Target, the EIIA component of an N-acetylglucosamine/galactosamine phosphotransferase system from Lactobacillaceae: MQIIVTGHGQFGTGIESTVKLLAGSIKNVKYIDFTSEMNEDDLAERFASILKKDFHAVFFCDLVGGTPYKQAVLKKDKYDIAVVGGCNVGSLLEIGLQTDLTIATDVHEIAHKLIAATKVGAREFGTYQTQNTASGEDGI

Starting binder, a 116-residue nanobody: EVQLVESGGGQVETGGSLRLSCQASGSTSSIAFTAWFRQRPGKEREFVATIVTANGRTTYGSSVKGRFTISRDNAKSTVYLQMNSLKPEDTAVYYCYALAQGVLSWGQGTQVTVSS

Modelled complex:
Amino acid sequence: MQIIVTGHGQFGTGIESTVKLLAGSIKNVKYIDFTSEMNEDDLAERFASILKKDFHAVFFCDLVGGTPYKQAVLKKDKYDIAVVGGCNVGSLLEIGLQTDLTIATDVHEIAHKLIAATKVGAREFGTYQTQNTASGEDGI
Amino acid sequence: EVQLVESGGGQVETGGSLRLSCQASGSTSSIAFTAWFRQRPGKEREFVATIVTANGRTTYGSSVKGRFTISRDNAKSTVYLQMNSLKPEDTAVYYCYALAQGVLSWGQGTQVTVSS
């Protein structure tokens, strides 16, 4: 299984640069940019090229509904694909490092883990989300 | 929240060895990975090594690969950096950091000085 980080401009390589700085690398993760010089067919061909090497992929896209997201969805008829929008570097690091993607088989399980970790990591200073609400308590 | 305390820094001659410790406390069961970075005088921060909590997988920066070893003592919630074949270029402040539930925590750093 692989994770494909993709988005507009240098989103893919931008996320890769953060991963290199903080963790060195994440095994079986690919980073694909949709730049102003590319059209949809160029991106679709790059996706097909990396999917030929591993049919099982989770796409972790910058935005739901953009060209990278839509091109990833079009690959679901031929490949075993989960497509996630709202990519976050924190969730990529946590899930990508803790999961052995070389042996993982369920793309939807990995997609759900990425979504859950993204939601947990999104915080305003001084606020937090409670996963299990204690009766009658405020804050922690 | 996770608190990290580094120790084991000091002075050593070229070719010598040191072992740094990073002791974690607080919500340590949620740590996804622990890592070391260093900052040499007047230089940018440099990635040194990572160890993944769940599977023990390690990754090393190119400048330290083969000389440094990162390891974890599960019972002590402690990560170690064994530094062998030290060079003057390894002189830096070494920081450990950890990611847990989207929150990055890091320590105060420990000085390593390698003399000629």
């Amino acid at each position: 299984m692989q994770i494909i980080v993709t988005g507009h401009g240098q989103f893919g390589t931008g996320i890769e640069s953060t991963v290199k700085l903080l963790a060195g690398s994440i095994k079986n993760v690919k980073y694909i940019d949709f730049t102003s010089e590319m059209n949809e067919d160029d991106l679709a061909e790059r996706f097909a090229s990396i999917l030929k090497k591993d049919f099982h992929a989770v796409f972790f896209c910058d935005l739901v509904g953009g060209t990278p997201y839509k091109q990833a969805v079009l690959k679901k008829d031929k490949y075993d694909i989960a497509v996630v929008g709202g990519c976050n570097v924190g969730s990529l690091l946590e899930i990508g490092l803790q999961t052995d993607l070389t042996i993982a088989t369920d793309v939807h399980e990995i997609a759900h883990k990425l979504i859950a970790a993204t939601k947990v990591g999104a915080r305003e200073f001084g606020t937090y989300q409670t996963q299990n609400t204690a009766s009658g308590e405020d804050g922690i | 929240e996770v608190q990290l305390v580094e120790s084991g820094g000091g002075q050593v001659e070229t070719g010598g060895s040191l072992r740094l410790s990073c002791q974690a406390s607080g919500s340590t069961s949620s740590i996804a990975f622990t890592a070391w970075f260093r900052q040499r005088p007047g230089k940018e921060r440099e990635f040194v090594a990572t160890i993944v909590t769940a599977n023990g997988r390690t990754t090393y920066g190119s400048s330290v690969k083969g000389r440094f070893t990162i390891s974890r003592d599960n019972a002590k919630s402690t990560v170690y950096l064994q530094m062998n074949s030290l060079k003057p270029e390894d002189t830096a402040v070494y920081y450990c950091y950890a990611l847990a539930q989207g929150v990055l925590s890091w320590g105060q750093g420990t000085q390593v000085t390698v003399s000629s």

The site combined helical residues of the target (Leu22, Leu93, Glu94, Leu97 and Gln98) with loop residues (Ala23, Gly24 and Arg123). The nanobody's Phe47, Thr50, Thr59 and Tyr97 met the stretch from Leu22 to Gly24. Its Ala32, Phe33, Val52, Ala54 and Leu99 covered the helix from Leu93 to Gln98, while the backbone of Gln101 and Gly102 hydrogen-bonded to the target's Glu94.

Numbering runs sequentially along each chain and follows no antibody scheme. Every structure and effect below came from prediction, and none was confirmed by experiment.

## Round 1

A54K: no predicted change in binding. The binder's Ala54, in CDR2, had rested against the target's Gln98. Lysine gave up that contact and brought its positive charge near the target's Lys113, with no evident net cost. The starting design remained the incumbent.

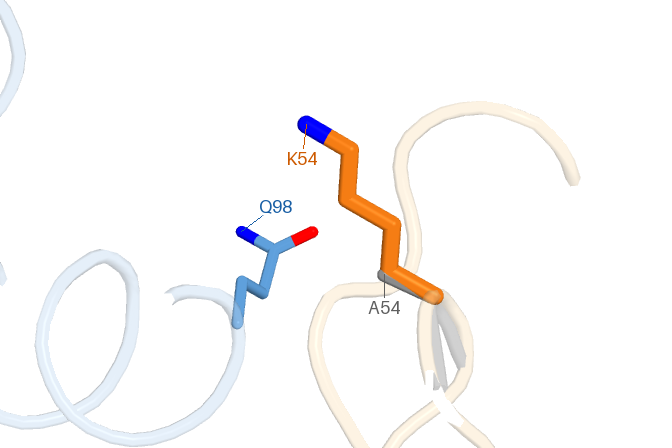
A54K beside the target's Gln98, with the old side chain in gray, the new one in orange and target residues in blue. The close-ups each come from a single predicted structure, whose polar contacts are dashed; the description keeps to bonds found in a majority of the models.

## Round 2

With T50R, modelled binding moved upward. Thr50, in CDR2, had made a hydrogen bond to the backbone of the target's Ala23. Arginine kept it, packed against Ala23 and also bonded to the backbone of Ser25. A long side chain with several hydrogen-bond donors plausibly suited the exposed carbonyls of this loop.

Elsewhere, the binder's Phe33 gained contact with Ala23 and its Asn55 bonded to the backbone of Leu97, while Thr59 eased away from Gly24. This design became the incumbent.

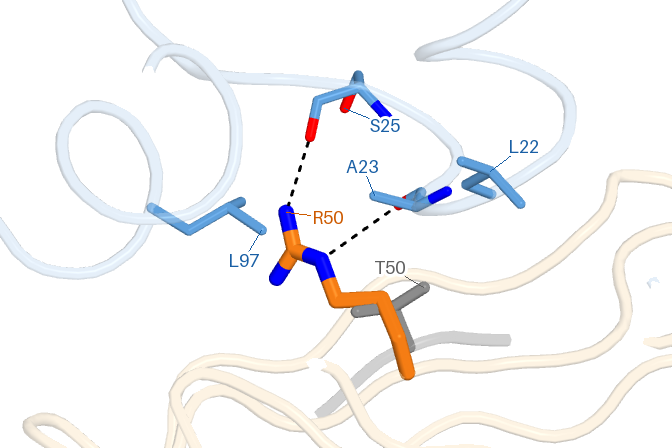
T50R with the target's Leu22, Ala23, Ser25 and Leu97.

## Round 3

A54K, now on the Arg50 background, was neutral for predicted binding. Lysine only grazed the target's Gln98, where alanine had packed, and the binder's Thr59 regained its contact with Gly24. Close packing at position 54 appeared dispensable. The incumbent was unchanged.

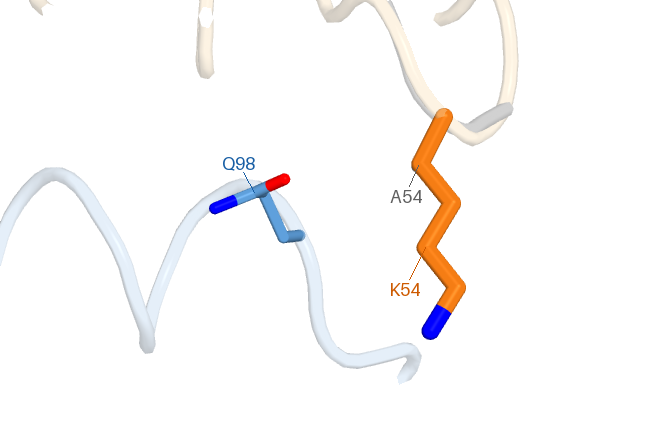
A54K near the target's Gln98.

## Round 4

Q101N was predicted to bind less well than the incumbent. This CDR3 residue bonded to the target's Glu94 and Arg123 through its backbone, and asparagine preserved both links. The one loss lay in CDR2, between Asn55 and the target's Leu97 backbone. The shorter side chain may have shifted how the binder sat, but the local contacts did not explain the drop. Gln101 stayed.

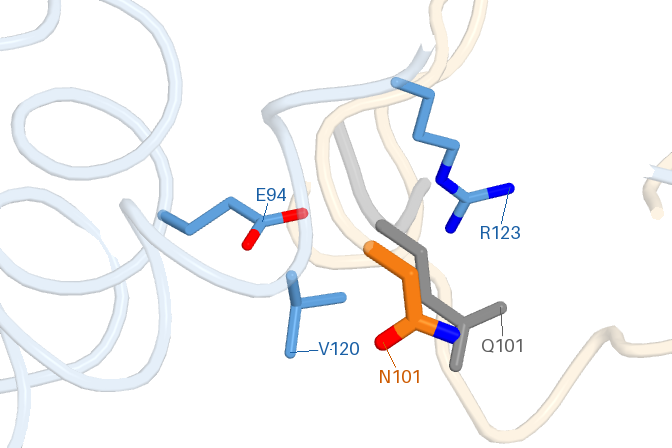
Q101N with the target's Glu94, Val120 and Arg123.

## Round 5

Introduced into the incumbent, I31E produced a loss in computed binding. Ile31, in CDR1, had only brushed the target's Gln98, and glutamate made no lasting contact. In CDR2, Val52 and Ala54 both lost their packing against Gln98, and Asn55 lost its bond to Leu97. The isoleucine may have helped hold the neighboring loop in place, a job poorly suited to a charged side chain. The mutation was dropped.

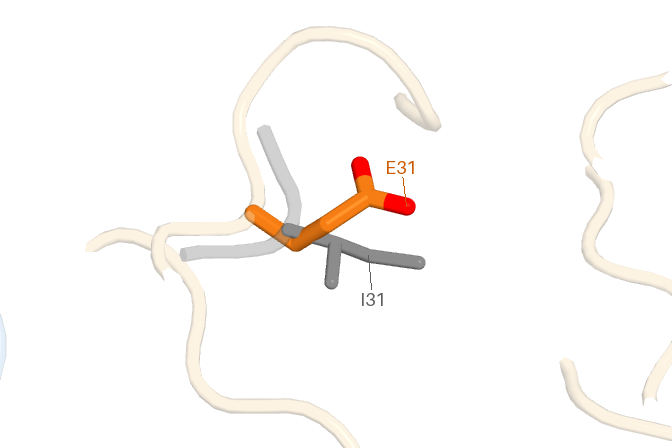
I31E, with no target residue near enough to be drawn.

## Round 6

G102N: predicted binding was about the same. The backbone bond from this CDR3 position to the target's Glu94 survived. Asparagine added a hydrogen bond to the target's Asn88 and packed against Gly90 and Gly121. There was evidently room for a side chain, though burying a polar amide may have cost as much as the new contacts returned. Gly102 was retained.

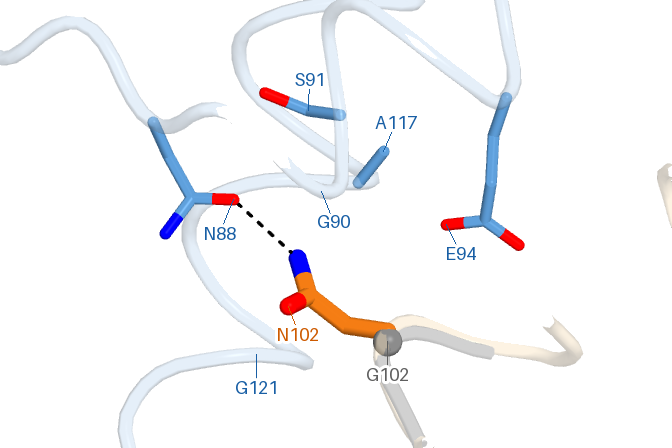
G102N among the target's Asn88, Gly90, Glu94 and Gly121.

## Round 7

After A32H, F33T and V52H together, predicted binding fell sharply. In the incumbent, CDR1's Ala32 lay against the target's Glu94 and Gln98, Phe33 against Ala23 and Leu97, and CDR2's Val52 against Leu97 and Gln98. The mutant could not be placed reliably on the target, so its contacts were unknown.

Two bulky histidines may have crowded the helix while threonine removed aromatic cover, but the three effects could not be separated. None was carried forward.

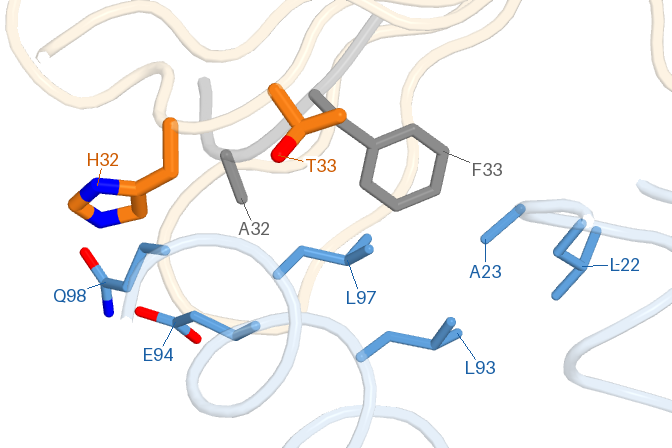
A32H and F33T with the target's Ala23, Glu94, Leu97 and Gln98.

## Round 8

The predicted effect of A100Y was neutral. Alanine and tyrosine at this CDR3 position both made only glancing contact with the target's Glu94, suggesting that the ring found little to pack against. The binder's Gln101 picked up contact with Val120, without apparent benefit. The incumbent stood.

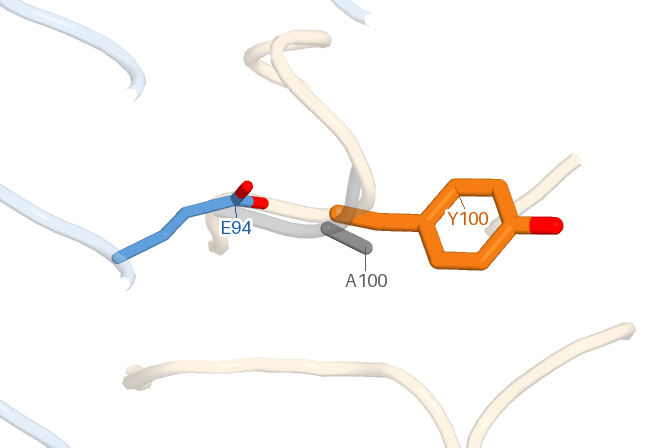
A100Y beside the target's Glu94.

## Round 9

R50T, T53S and A54K together were expected to weaken binding. Threonine at 50 gave up the bonds to the target's Ala23 and Ser25 backbone and scarcely reached Leu22 and Ala23. The binder's Phe33 also lost Ala23. Position 53 had no stable target contact either way, and Lys54 packed on Gln98 as alanine had.

Because A54K alone had been neutral and T50R alone favorable, losing the arginine was the likeliest cause, although T53S was never tested separately. The incumbent was kept.

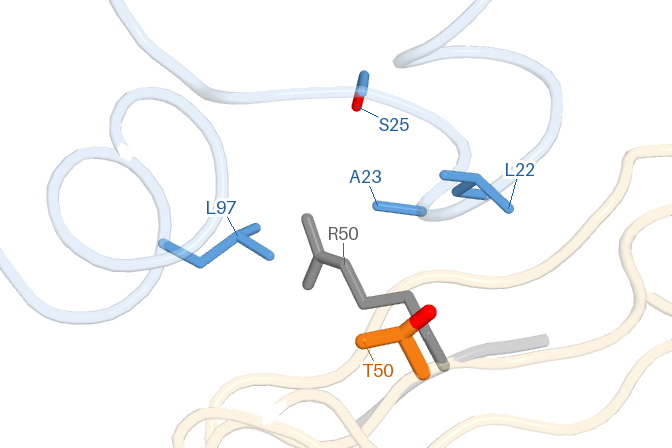
R50T with the target's Leu22, Ala23, Ser25 and Leu97.

## Round 10

V52F produced a large loss in predicted binding. Valine had fitted against the target's Leu97 and Gln98, whereas with phenylalanine the model found no trustworthy arrangement of the complex. The space beside the helix was probably too tight for a ring, which would also fit the result with His52 in round 7. Val52 stayed.

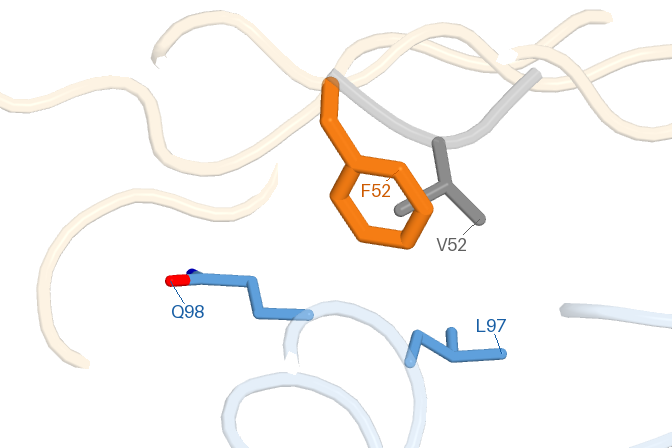
V52F against the target's Leu97 and Gln98.

## Round 11

S29D, T59D and Q101K: a better binder, by prediction. Position 29, in CDR1, had no lasting target contact before or after. Thr59, in CDR2, had skimmed the target's Ala23 to Ser25, whereas aspartate hydrogen-bonded to both the backbone and the side chain of Ser25. A carboxylate is a good acceptor for such amide and hydroxyl groups.

Lys101 kept the backbone bonds to Glu94 and Arg123 and packed on Val120, presumably through its long aliphatic stem. The Ser25 bonds offered an attractive explanation, but no mutation was tested alone. All three entered the incumbent.

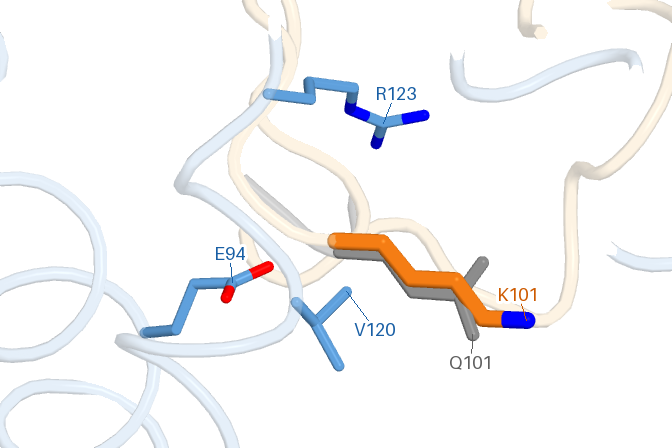
Q101K with the target's Glu94, Val120 and Arg123.

## Round 12

With R57Q, Y97F and V103R, modelled binding moved neither up nor down. In CDR2, Arg57 had formed a salt bridge with the target's Asp100, and glutamine merely grazed Lys27. In CDR3, Phe97 still packed on the target's Leu22 but lacked the hydroxyl that had bonded to its backbone. Arg103 put a positive charge near the target's Arg123, which valine had hardly touched.

Either these interactions mattered little or the effects offset one another. The mutations were not kept.

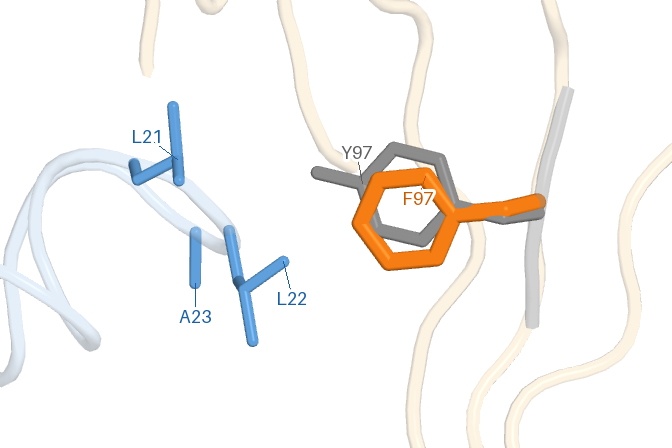
Y97F with the target's Leu21, Leu22 and Ala23.

## Round 13

A54K, tried on the updated incumbent, was again predicted to be neutral. Alanine's packing against the target's Gln98 gave way to a light touch from lysine. The same outcome on three backgrounds suggested a tolerant position at the rim of the interface. Ala54 remained.

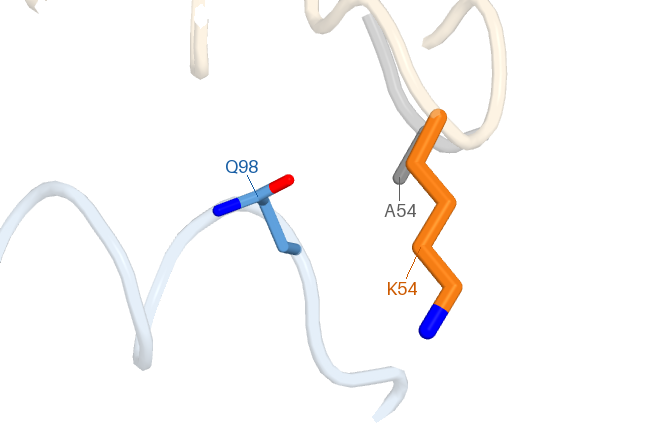
A54K near the target's Gln98, with the old binder overlaid on the new pose.

## Round 14

K101I was computed to bind worse than the incumbent. Isoleucine kept the packing on the target's Val120 and the backbone bond to Glu94 but lost the one to Arg123. The binder's Ala54 also slipped off Gln98.

A side chain branched close to the backbone may have constrained CDR3. Asparagine had fared poorly even with both bonds intact, however, so the broader inference was a preference for long, flexible side chains such as glutamine and lysine. Lys101 stayed.

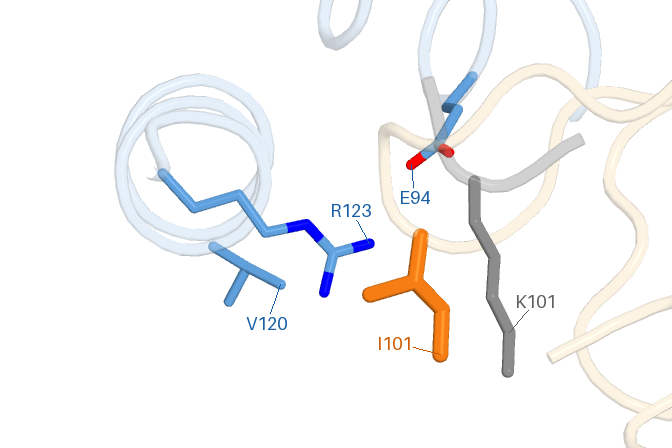
K101I with the target's Glu94, Val120 and Arg123.

## Round 15

R57D produced no net change in predicted binding. Reversing the charge exchanged a salt bridge with the target's Asp100 for one with its Lys27, so this CDR2 position had a partner of either sign.

The contacts from Ala54 to Gln98 and from Asn55 to Leu97 also disappeared, which cautioned against blaming earlier declines on those losses alone. Arg57 was retained.

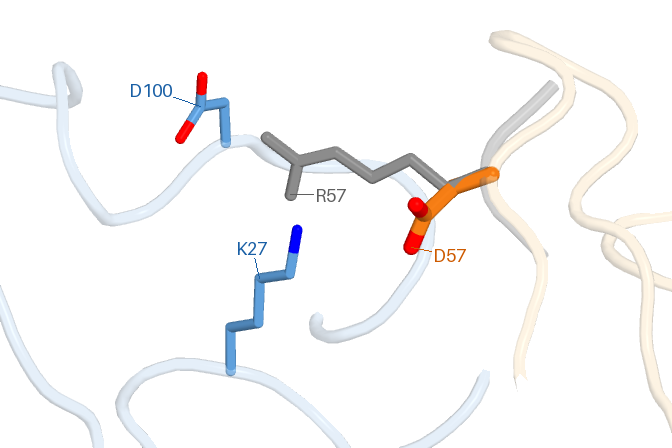
R57D with the target's Lys27 and Asp100.

## Round 16

F33Y, R50I and A100M: a far worse binder in the model. Phe33 had touched the target's Ala23, Leu93 and Leu97, but tyrosine kept only Leu97. Ile50 packed on Ala23 and Leu97, yet its side chain could not replace arginine's hydrogen bonds. Met100 had no stable contact, where alanine had brushed Glu94.

The binder also lost the Asn55 bond to Leu97, the Arg57 salt bridge and the Asp59 bond to the Ser25 backbone. A weakened hold on the Ala23 to Ser25 loop, plus a hydroxyl in a nonpolar patch, could account for the fall, though no single mutation could be blamed. All three were discarded.

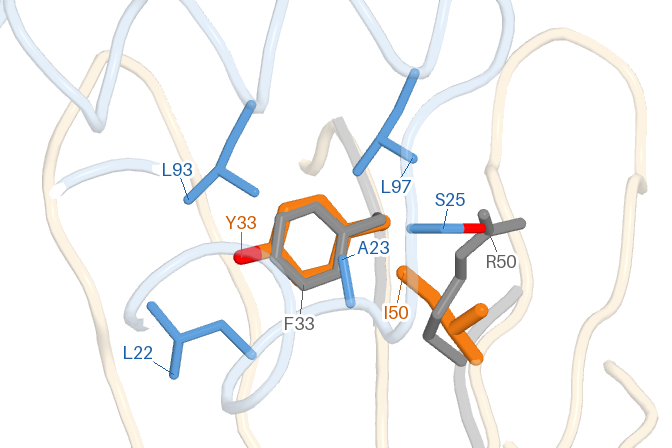
F33Y and R50I with the target's Ala23, Ser25, Leu93 and Leu97.

## Round 17

Following Y97H, predicted binding rose. Like tyrosine, histidine at this CDR3 position packed against the target's Leu22 and hydrogen-bonded to its backbone. The smaller ring may have made that bond with a more comfortable fit, but the contacts themselves did not explain the gain. His97 entered the incumbent.

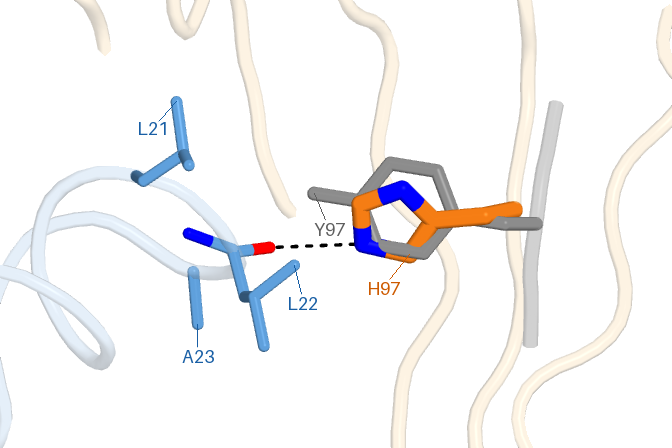
Y97H with the target's Leu21, Leu22 and Ala23.

## The resulting design

The best design overall: EVQLVESGGGQVETGGSLRLSCQASGSTDSIAFTAWFRQRPGKEREFVARIVTANGRTDYGSSVKGRFTISRDNAKSTVYLQMNSLKPEDTAVYYCHALAKGVLSWGQGTQVTVSS

It carried S29D, T50R, T59D, Y97H and Q101K. It was predicted to bind far better than the starting nanobody, and its interface was modelled with confidence.

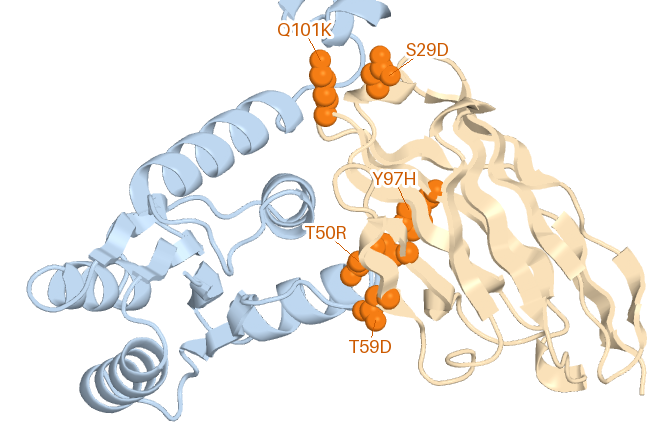
The whole final complex, with the target in pale blue, the binder in pale orange and side chains that differ from the start as orange spheres.

## What the target wants

The predictions favored a binder that hydrogen-bonded to the target's Leu22 to Ser25 stretch. Arg50, a long donor, and His97, a compact polar ring, each helped as a single mutation. Asp59 supplied an acceptor for Ser25, though its gain was shared with two other mutations. The framework's Phe47 packed along the same stretch throughout and was never varied.

Against the target's Leu93 to Gln98 helix, the favored designs kept a nonpolar surface: small Ala32 and Val52, aromatic Phe33 and the untested Leu99. The backbone of binder residues 101 and 102 held the target's Glu94, with 101 also reaching Arg123 and doing best with a long, flexible side chain.

The predictions argued against a ring at binder position 52, glutamate at 31, asparagine or isoleucine at 101, and combinations that removed Arg50 or Phe33. Positions 54, 57, 100 and 102 tolerated the single substitutions tried but gained nothing in modelled binding, even where new contacts formed.